User: A tryptophan, flanked by leucines and arginines, stands out in this site on the RNA polymerase sigma factor SigS from Macrococcus. How does a 70-residue minibinder meet it?

Target: MFEEWKTRYDRMIYHLLHQYHITYDFDEYYQLALIKLWEIHESFDPTRTAHQDQFVYMKLKFSIIDELRKRIKYKERYHPVTDEVLIPLLDCTEEPVAFLIEELAVSLTDNELLWLKYALLGYTIEEIAGMSDRSPSAVKRWRKCAREKLRLNDNFTFKSVQ

Starting binder: SLAKALKKFLHYSPNSDDENDEEVLAFFKDTMEMLSQGEISVEFAVDILSEEFGIKPEDLIEVIDEYFKN

Computed backbone of the complex, before any changes:
Amino acid sequence: MFEEWKTRYDRMIYHLLHQYHITYDFDEYYQLALIKLWEIHESFDPTRTAHQDQFVYMKLKFSIIDELRKRIKYKERYHPVTDEVLIPLLDCTEEPVAFLIEELAVSLTDNELLWLKYALLGYTIEEIAGMSDRSPSAVKRWRKCAREKLRLNDNFTFKSVQ
Amino acid sequence: SLAKALKKFLHYSPNSDDENDEEVLAFFKDTMEMLSQGEISVEFAVDILSEEFGIKPEDLIEVIDEYFKN
């Protein structure tokens, strides 16, 4: 029953934790993922999905993202002047997101790129505003401008072929 | 590439301030990464993205194709 699911999804949990570069708190996040897997097991309805593995993966993934957000929020509440905690996160330049940022740098301002980087990593507007020492309204303007530019991605033009 | 797929995804997405764009973008990126690792099917990803964001499945197929194109 649940032990069967635990054996089946163990590698899925490891993969998810690696995807989010969880190393320092690995055992804690692994235990939290097991709790989430148990919750999924208890509520799983095989009549609603034919792909148990895909459903489990998505639910576990969102749970891990939510836990990452919660820990950032608690750190900000206890250490409101601790910009140093956020700076190491900004220093991760070798991630796939970093390659995306380089590709888009010609179109977006530095502030718009900052919003996009952290949005893709799952940070909220309020978290991004705190990390950049700006108001949430300013970050929302970065979002709006970035989104408009990304939707206009084609330099175009008056092509009739596409 | 993720950049080209993201641009196409945003083109087809409703322009709404009701939802937090950050959650939408993170969900999209994570779904594409799951596809790239072979952990979910294209059909499943299309269904989930279509249900979550109201984008037509044929448009999402274009988005996914752009992701795997370099």
């Amino acid at each position: 029953m649940f032990e069967e699911w635990k054996t089946r999804y163990d590698r899925m949990i490891y993969h998810l934790l690696h995807q989010y570069h969880i190393t320092y708190d690995f055992d804690e996040y692994y235990q939290l993922a097991l709790i989430k897997l148990w919750e999924i097991h208890e509520s799983f309805d095989p009549t609603r999905t034919a792909h148990q593995d895909q459903f489990v993966y998505m639910k576990l993934k969102f749970s891990i993202i939510d836990e990452l957000r919660k820990r950032i929020k608690y750190k900000e509440r206890y250490h409101p002047v601790t910009d140093e905690v956020l700076i190491p996160l900004l220093d991760c330049t070798e991630e796939p997101v970093a390659f995306l940022i380089e590709e888009l740098a010609v179109s977006l301002t530095d502030n718009e790129l900052l919003w996009l980087k952290y949005a893709l990593l799952g940070y909220t507007i309020e978290e991004i505003a705190g990390m950049s020492d700006r108001s949430p309204s300013a970050v929302k303007r970065w979002r709006k401008c970035a989104r408009e530019k990304l939707r206009l991605n084609d330099n175009f033009t008056f092509k009739s072929v596409q | 590439s993720l950049a080209k797929a993201l641009k196409k995804f945003l083109h087809y997405s409703p322009n709404s301030d009701d939802e937090n764009d950050e959650e939408v973008l993170a969900f999209f990126k994570d779904t594409m990464e799951m596809l790239s690792q072979g952990e979910i099917s294209v059909e499943f990803a299309v269904d989930i993205l279509s249900e979550e964001f109201g984008i037509k499945p044929e448009d999402l197929i274009e988005v996914i194709d752009e992701y795997f194109k370099n």

Model: The binder's second helix sets Glu22 and Leu25 against that tryptophan, Trp115. Its first helix lies along target Leu100, Leu104 and Leu150, and its third reaches target Phe55 and Met58. All structures and binding changes here are computed predictions, not laboratory measurements.

User: In the first step, binder His11 grazes target Arg151. Does mutating histidine 11 to lysine disrupt association?

Model: No, predicted association is about the same. The variant's placement is uncertain, so its contacts are unknown, and the starting design remains the running best.

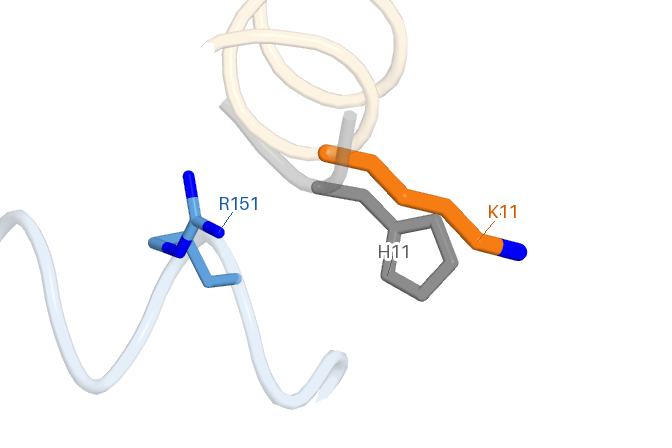
Histidine 11 to lysine near target Arg151, with the old side chain grey, the new one orange and target residues blue. These views use one predicted model apiece and draw its polar contacts as dashes; only those that persist from model to model count as bonds in the text.

User: Binder Ala3 rests against target Leu100, Glu103 and Leu104, while binder Glu33 has no steady partner. How would affinity compare with alanine 3 to aspartate plus glutamate 33 to tyrosine?

Model: Predicted affinity is lower, with no reliable pose. A carboxylate may sit poorly among leucines and a glutamate, but neither mutation is isolated.

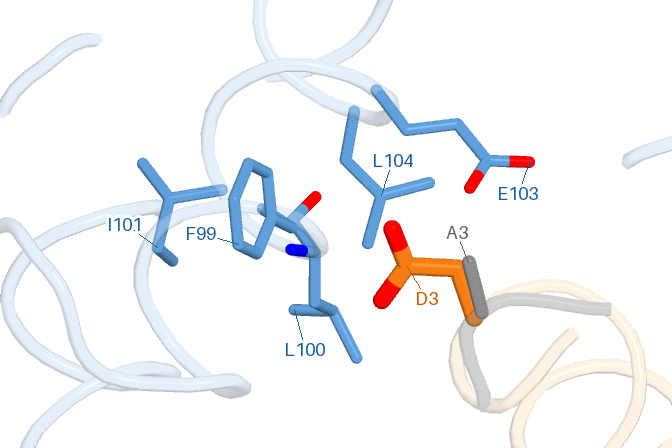
Alanine 3 to aspartate, overlaid on the earlier pose, near target Leu100, Glu103 and Leu104.

User: Binder Ser1 and Asp30 brush target Glu103 and Ile65, respectively. Is complex formation favoured by serine 1 to arginine with aspartate 30 to tyrosine?

Model: It is predicted to be disfavoured. The binder cannot be placed confidently, so contacts offer no explanation.

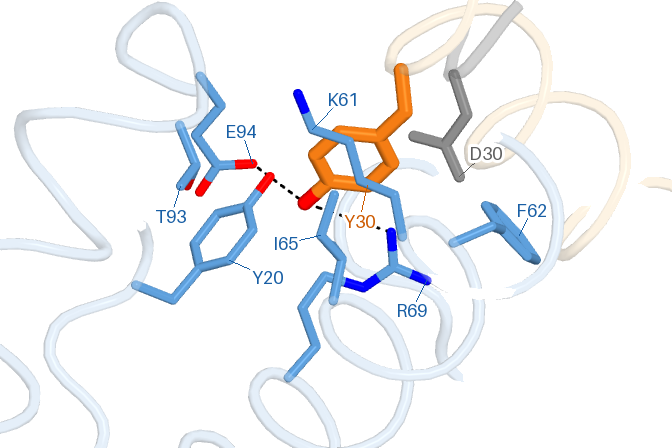
Aspartate 30 to tyrosine near target Phe62, Ile65 and Arg69.

User: Binder Pro14, in a loop, has a backbone hydrogen bond to target Arg151. Would a proline 14 to tyrosine variant beat the running best?

Model: Probably not; it is predicted to fall short. Its pose is unresolved, though proline's rigidity may help shape this loop.

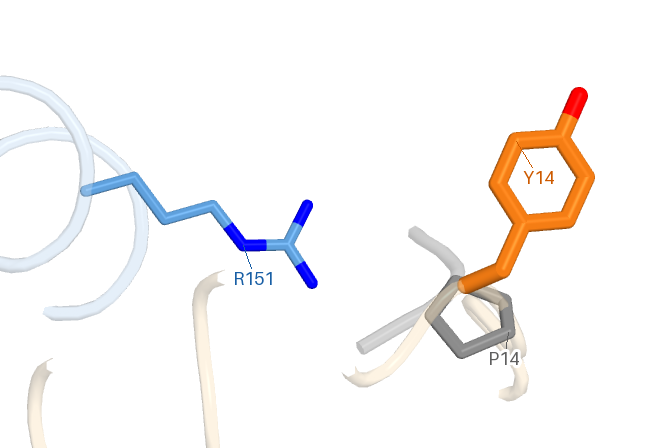
Proline 14 to tyrosine near target Arg151.

User: Lys29, on the binder's second helix, lies against target Val97 and Leu120. Does lysine 29 to glutamine disrupt association?

Model: Yes, predicted association is disrupted, and no dependable pose emerges. Glutamine may offer this hydrophobic patch less nonpolar surface than lysine's long stem does.

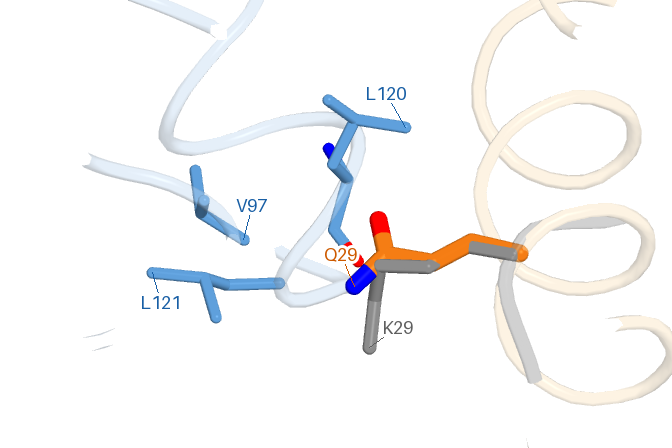
Lysine 29 to glutamine, overlaid on the earlier pose, near target Val97 and Leu120.

User: Imagine only serine 1 to tyrosine, where the binder's tip skims target Glu103. How would affinity compare?

Model: It is computed to be lower. The placement is uncertain, and why so slight a contact should matter is unclear.

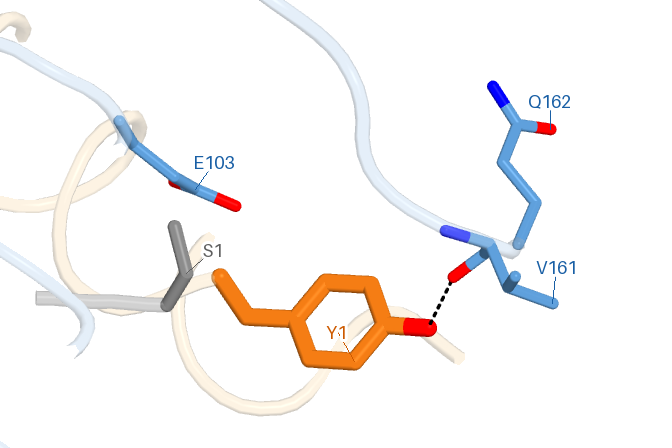
Serine 1 to tyrosine near target Glu103, Val161 and Gln162.

User: Glu51, on the binder's third helix, makes no lasting target contact. Is complex formation favoured by glutamate 51 to tyrosine?

Model: It is predicted to be favoured, and this becomes the running best. Tyr51 lies against target Arg48 and Phe55 and hydrogen-bonds to the backbone of target Ser43. Elsewhere, binder Asp18 gains a salt bridge to target Arg143. Tyrosine probably extends the interface by pairing a broad ring with a polar tip.

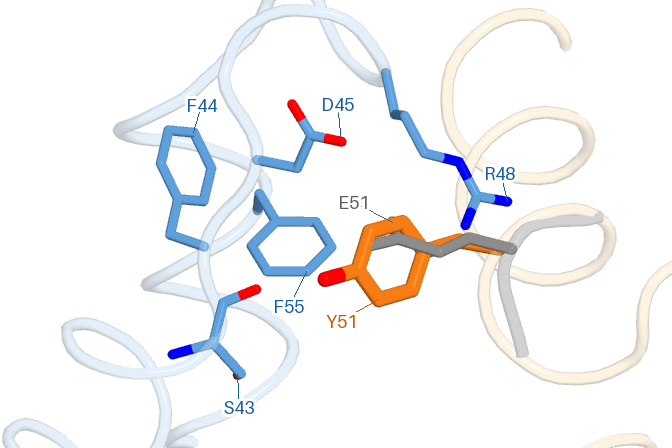
Glutamate 51 to tyrosine, with the old binder overlaid on the new pose, near target Ser43, Arg48 and Phe55.

User: Binder Lys29 touches target Val97 and Leu120, close to the like charge of Arg69. Would lysine 29 to tyrosine beat the running best?

Model: Most likely, yes, by prediction, and it is carried forward. Tyr29 keeps both hydrophobic contacts. Binder Asp21 and Leu25 gain contact with target Trp115 and Ala119, respectively, while the first helix loses some contacts near its start. The ring plausibly supplies the nonpolar surface that glutamine lacks, without lysine's repulsion.

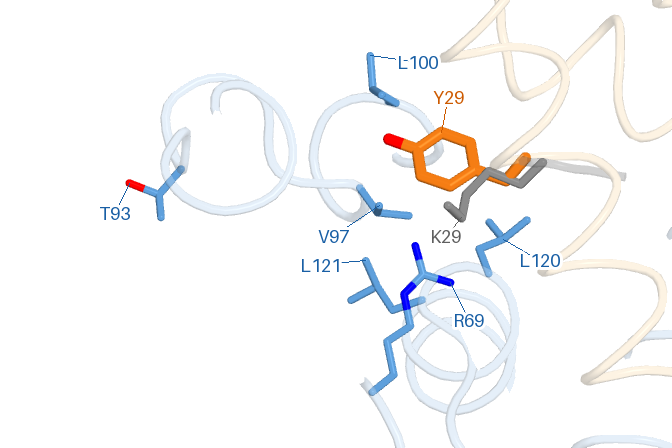
Lysine 29 to tyrosine near target Arg69, Val97 and Leu120.

User: Binder Ala26 lightly touches target Ala119, Leu120 and Gly122. Does alanine 26 to glycine disrupt association?

Model: Yes, predicted association is severely disrupted. Gly26 forms a backbone hydrogen bond with target Ala119, and binder Leu6 shifts from target Leu116 to Leu120. Glycine's flexibility may destabilise the second helix, though the contacts alone do not explain so large a loss.

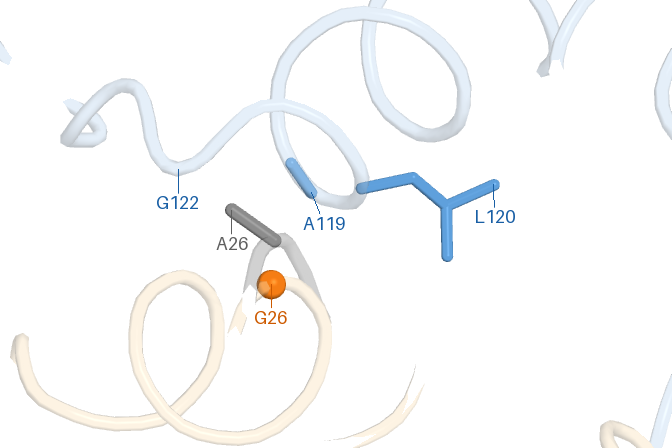
Alanine 26 to glycine near target Ala119, Leu120 and Gly122.

User: Binder Asp18 salt-bridges target Arg143 and touches Arg147, while binder Leu25 sits against target Trp115, Ala119 and Leu120. How would affinity compare with aspartate 18 to isoleucine plus leucine 25 to phenylalanine?

Model: Predicted affinity is far lower, with no trustworthy pose. Removing the salt bridge, crowding a snug pocket with a ring, or both could be responsible.

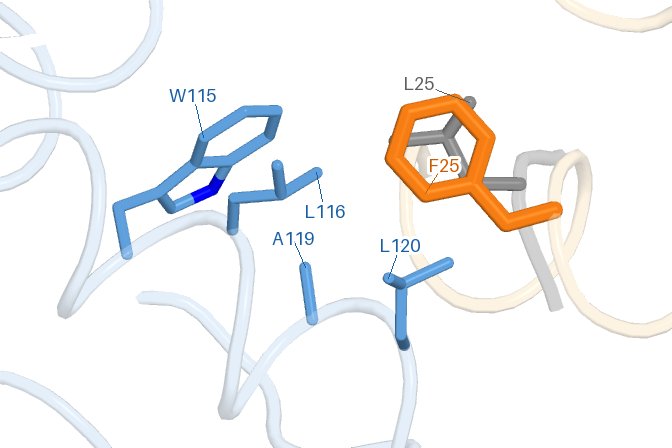
Leucine 25 to phenylalanine near target Trp115, Ala119 and Leu120.

User: Binder Glu33 still lacks a steady partner, and binder Met34 meets target Met58, Lys61 and Phe62. Is complex formation favoured by glutamate 33 to methionine with methionine 34 to alanine?

Model: It is favoured in the prediction, and both mutations join the running best. Met33 reaches target Pro96, Ala34 just grazes target Met58, and binder Lys7 gains a salt bridge to target Asp154. New hydrophobic contact or relieved crowding may help, but neither mutation can be credited alone.

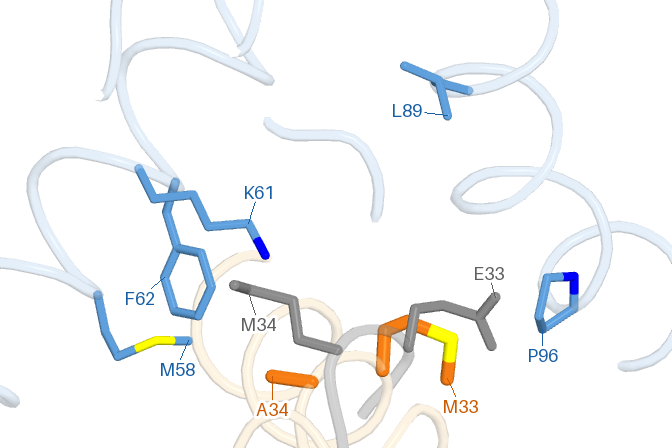
Glutamate 33 to methionine and methionine 34 to alanine near target Met58, Phe62 and Pro96.

User: With binder Ala34 only grazing target Met58, would alanine 34 to aspartate beat the running best?

Model: Probably not; it is predicted to fall far short, although Asp34 salt-bridges target Lys61. Stripping water from a carboxylate beside a hydrophobic surface likely costs more than that bridge returns.

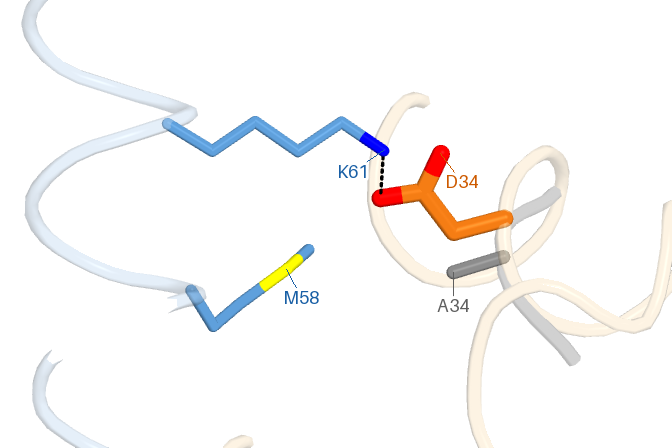
Alanine 34 to aspartate near target Met58 and Lys61.

User: Phe44, on the binder's third helix, contacts target His51, Gln54, Phe55 and Met58. Does phenylalanine 44 to isoleucine disrupt association?

Model: No, predicted association is roughly unaffected, and the running best keeps Phe44. Ile44 retains target His51 and Gln54, while binder Asp47 and Ile48 pick up target Thr49 and Met58, respectively, perhaps compensating for the lost ring.

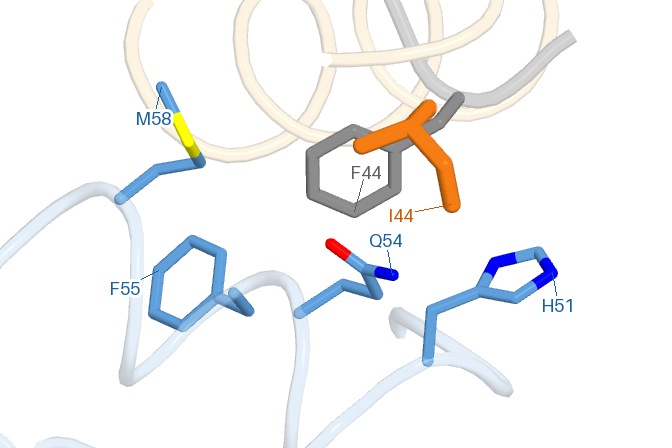
Phenylalanine 44 to isoleucine near target His51, Gln54, Phe55 and Met58.

User: Binder Ile48 leans on target Phe55. Imagine changing only isoleucine 48 to aspartate: how would affinity compare?

Model: Modelled affinity is far lower. Asp48 salt-bridges target Arg48, but its contact with Phe55 is gone, and binder Tyr51 loses its hydrogen bond to target Ser43. The aromatic surface seems to need a nonpolar partner.

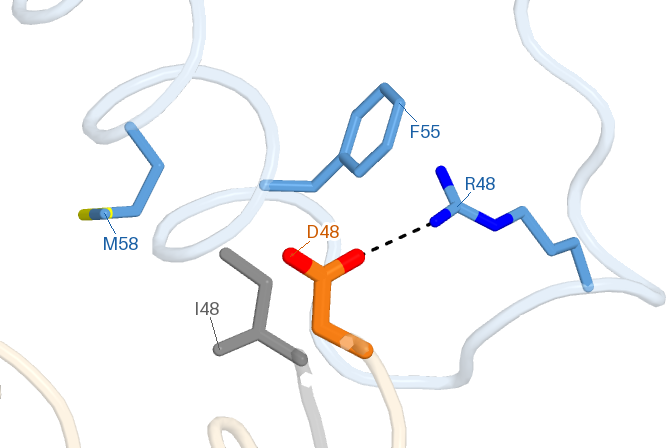
Isoleucine 48 to aspartate near target Arg48, Phe55 and Met58.

User: Binder Glu22 hydrogen-bonds to target Trp115, salt-bridges Arg143 and touches Ala119 and Ile125. Binder Glu39 hydrogen-bonds to target Tyr57 and salt-bridges Lys61. Is complex formation favoured by glutamate 22 to aspartate with glutamate 39 to aspartate?

Model: It is predicted to be disfavoured. The salt bridges and the Trp115 bond survive, but these positions lose target Ala119, Ile125 and Tyr57. Reach probably matters as well as charge, though either mutation could be the cause.

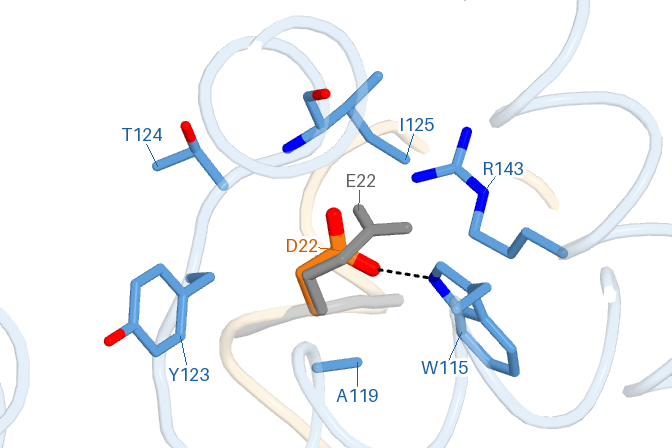
Glutamate 22 to aspartate near target Trp115, Ile125 and Arg143.

User: Binder Leu2 touches target Pro96 and Leu100, and binder Asn15 touches target Arg151. Would leucine 2 to methionine plus asparagine 15 to histidine beat the running best?

Model: Probably not; predicted binding is much weaker. Met2 keeps only Leu100, His15 makes a backbone hydrogen bond to target Arg147, and binder Leu6 and Leu25 lose target Leu116 and Ala119, respectively. Hydrophobic packing appears to loosen, but the mutations' effects cannot be separated.

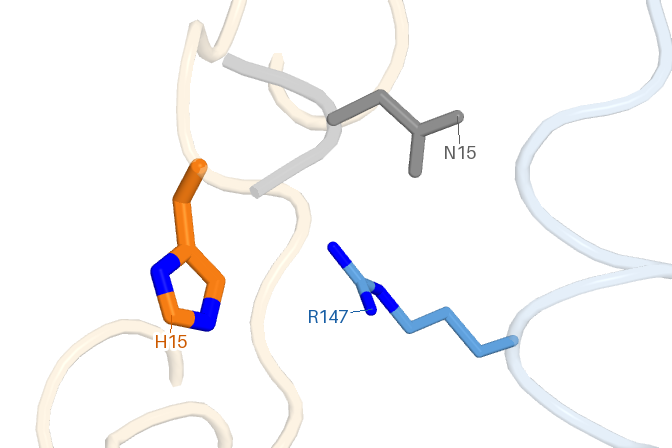
Asparagine 15 to histidine, with the old binder overlaid on the new pose, near target Arg147.

User: Asp21, on the binder's second helix, touches target Arg143 and salt-bridges Arg147. Does aspartate 21 to leucine disrupt association?

Model: No, predicted association is promoted, making this the running best. Leu21 nestles against target Trp115, Arg143 and Arg147. Covering the indole ring and the arginines' hydrocarbon stems is apparently worth more than the salt bridge.

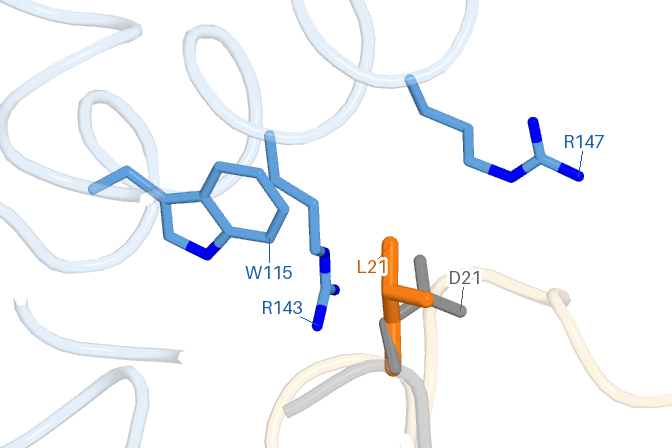
Aspartate 21 to leucine near target Trp115, Arg143 and Arg147.

User: Which design is best overall?

Model: The one carrying Leu21, Tyr29, Met33, Ala34 and Tyr51. It is predicted to bind far better than the starting design, with a confidently modelled interface.

Final binder: SLAKALKKFLHYSPNSDDENLEEVLAFFYDTMMALSQGEISVEFAVDILSYEFGIKPEDLIEVIDEYFKN

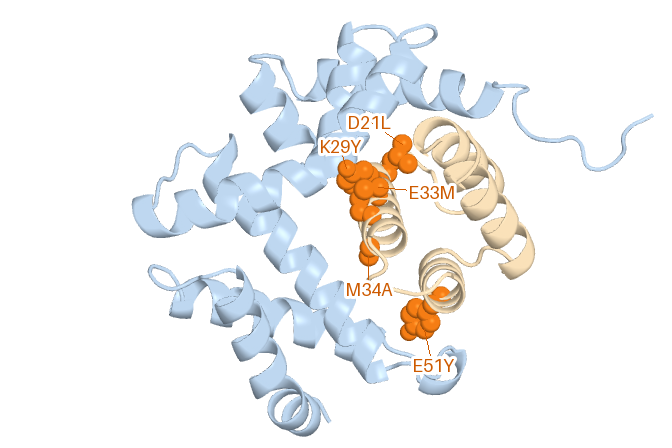
The final complex, with the target pale blue, the binder pale orange and side chains that differ from the start as orange spheres.

User: What does this target want from a binder?

Model: The predictions favour nonpolar coverage with well-placed polar groups. Around target Trp115, that means binder Leu21 and Leu25, with Glu22 long enough to pack while bonding to target Trp115 and Arg143. Binder Tyr29 suits target Val97 and Leu120, while binder Leu2, Leu6 and Leu10 meet the target's leucines. Around target Phe55, the predictions favour tyrosine at binder position 51, a hydrophobic side chain at 48, and either phenylalanine or isoleucine at 44. Binder Met33 and Ala34 are supported only as a pair.

They argue against aspartate at binder positions 34 and 48, even when it forms a salt bridge, and against glycine at 26, glutamine at 29 and tyrosine at 1 or 14. Paired mutations suggest, less firmly, avoiding an acid at 3, extra bulk at 25 and shorter acids at 22 and 39.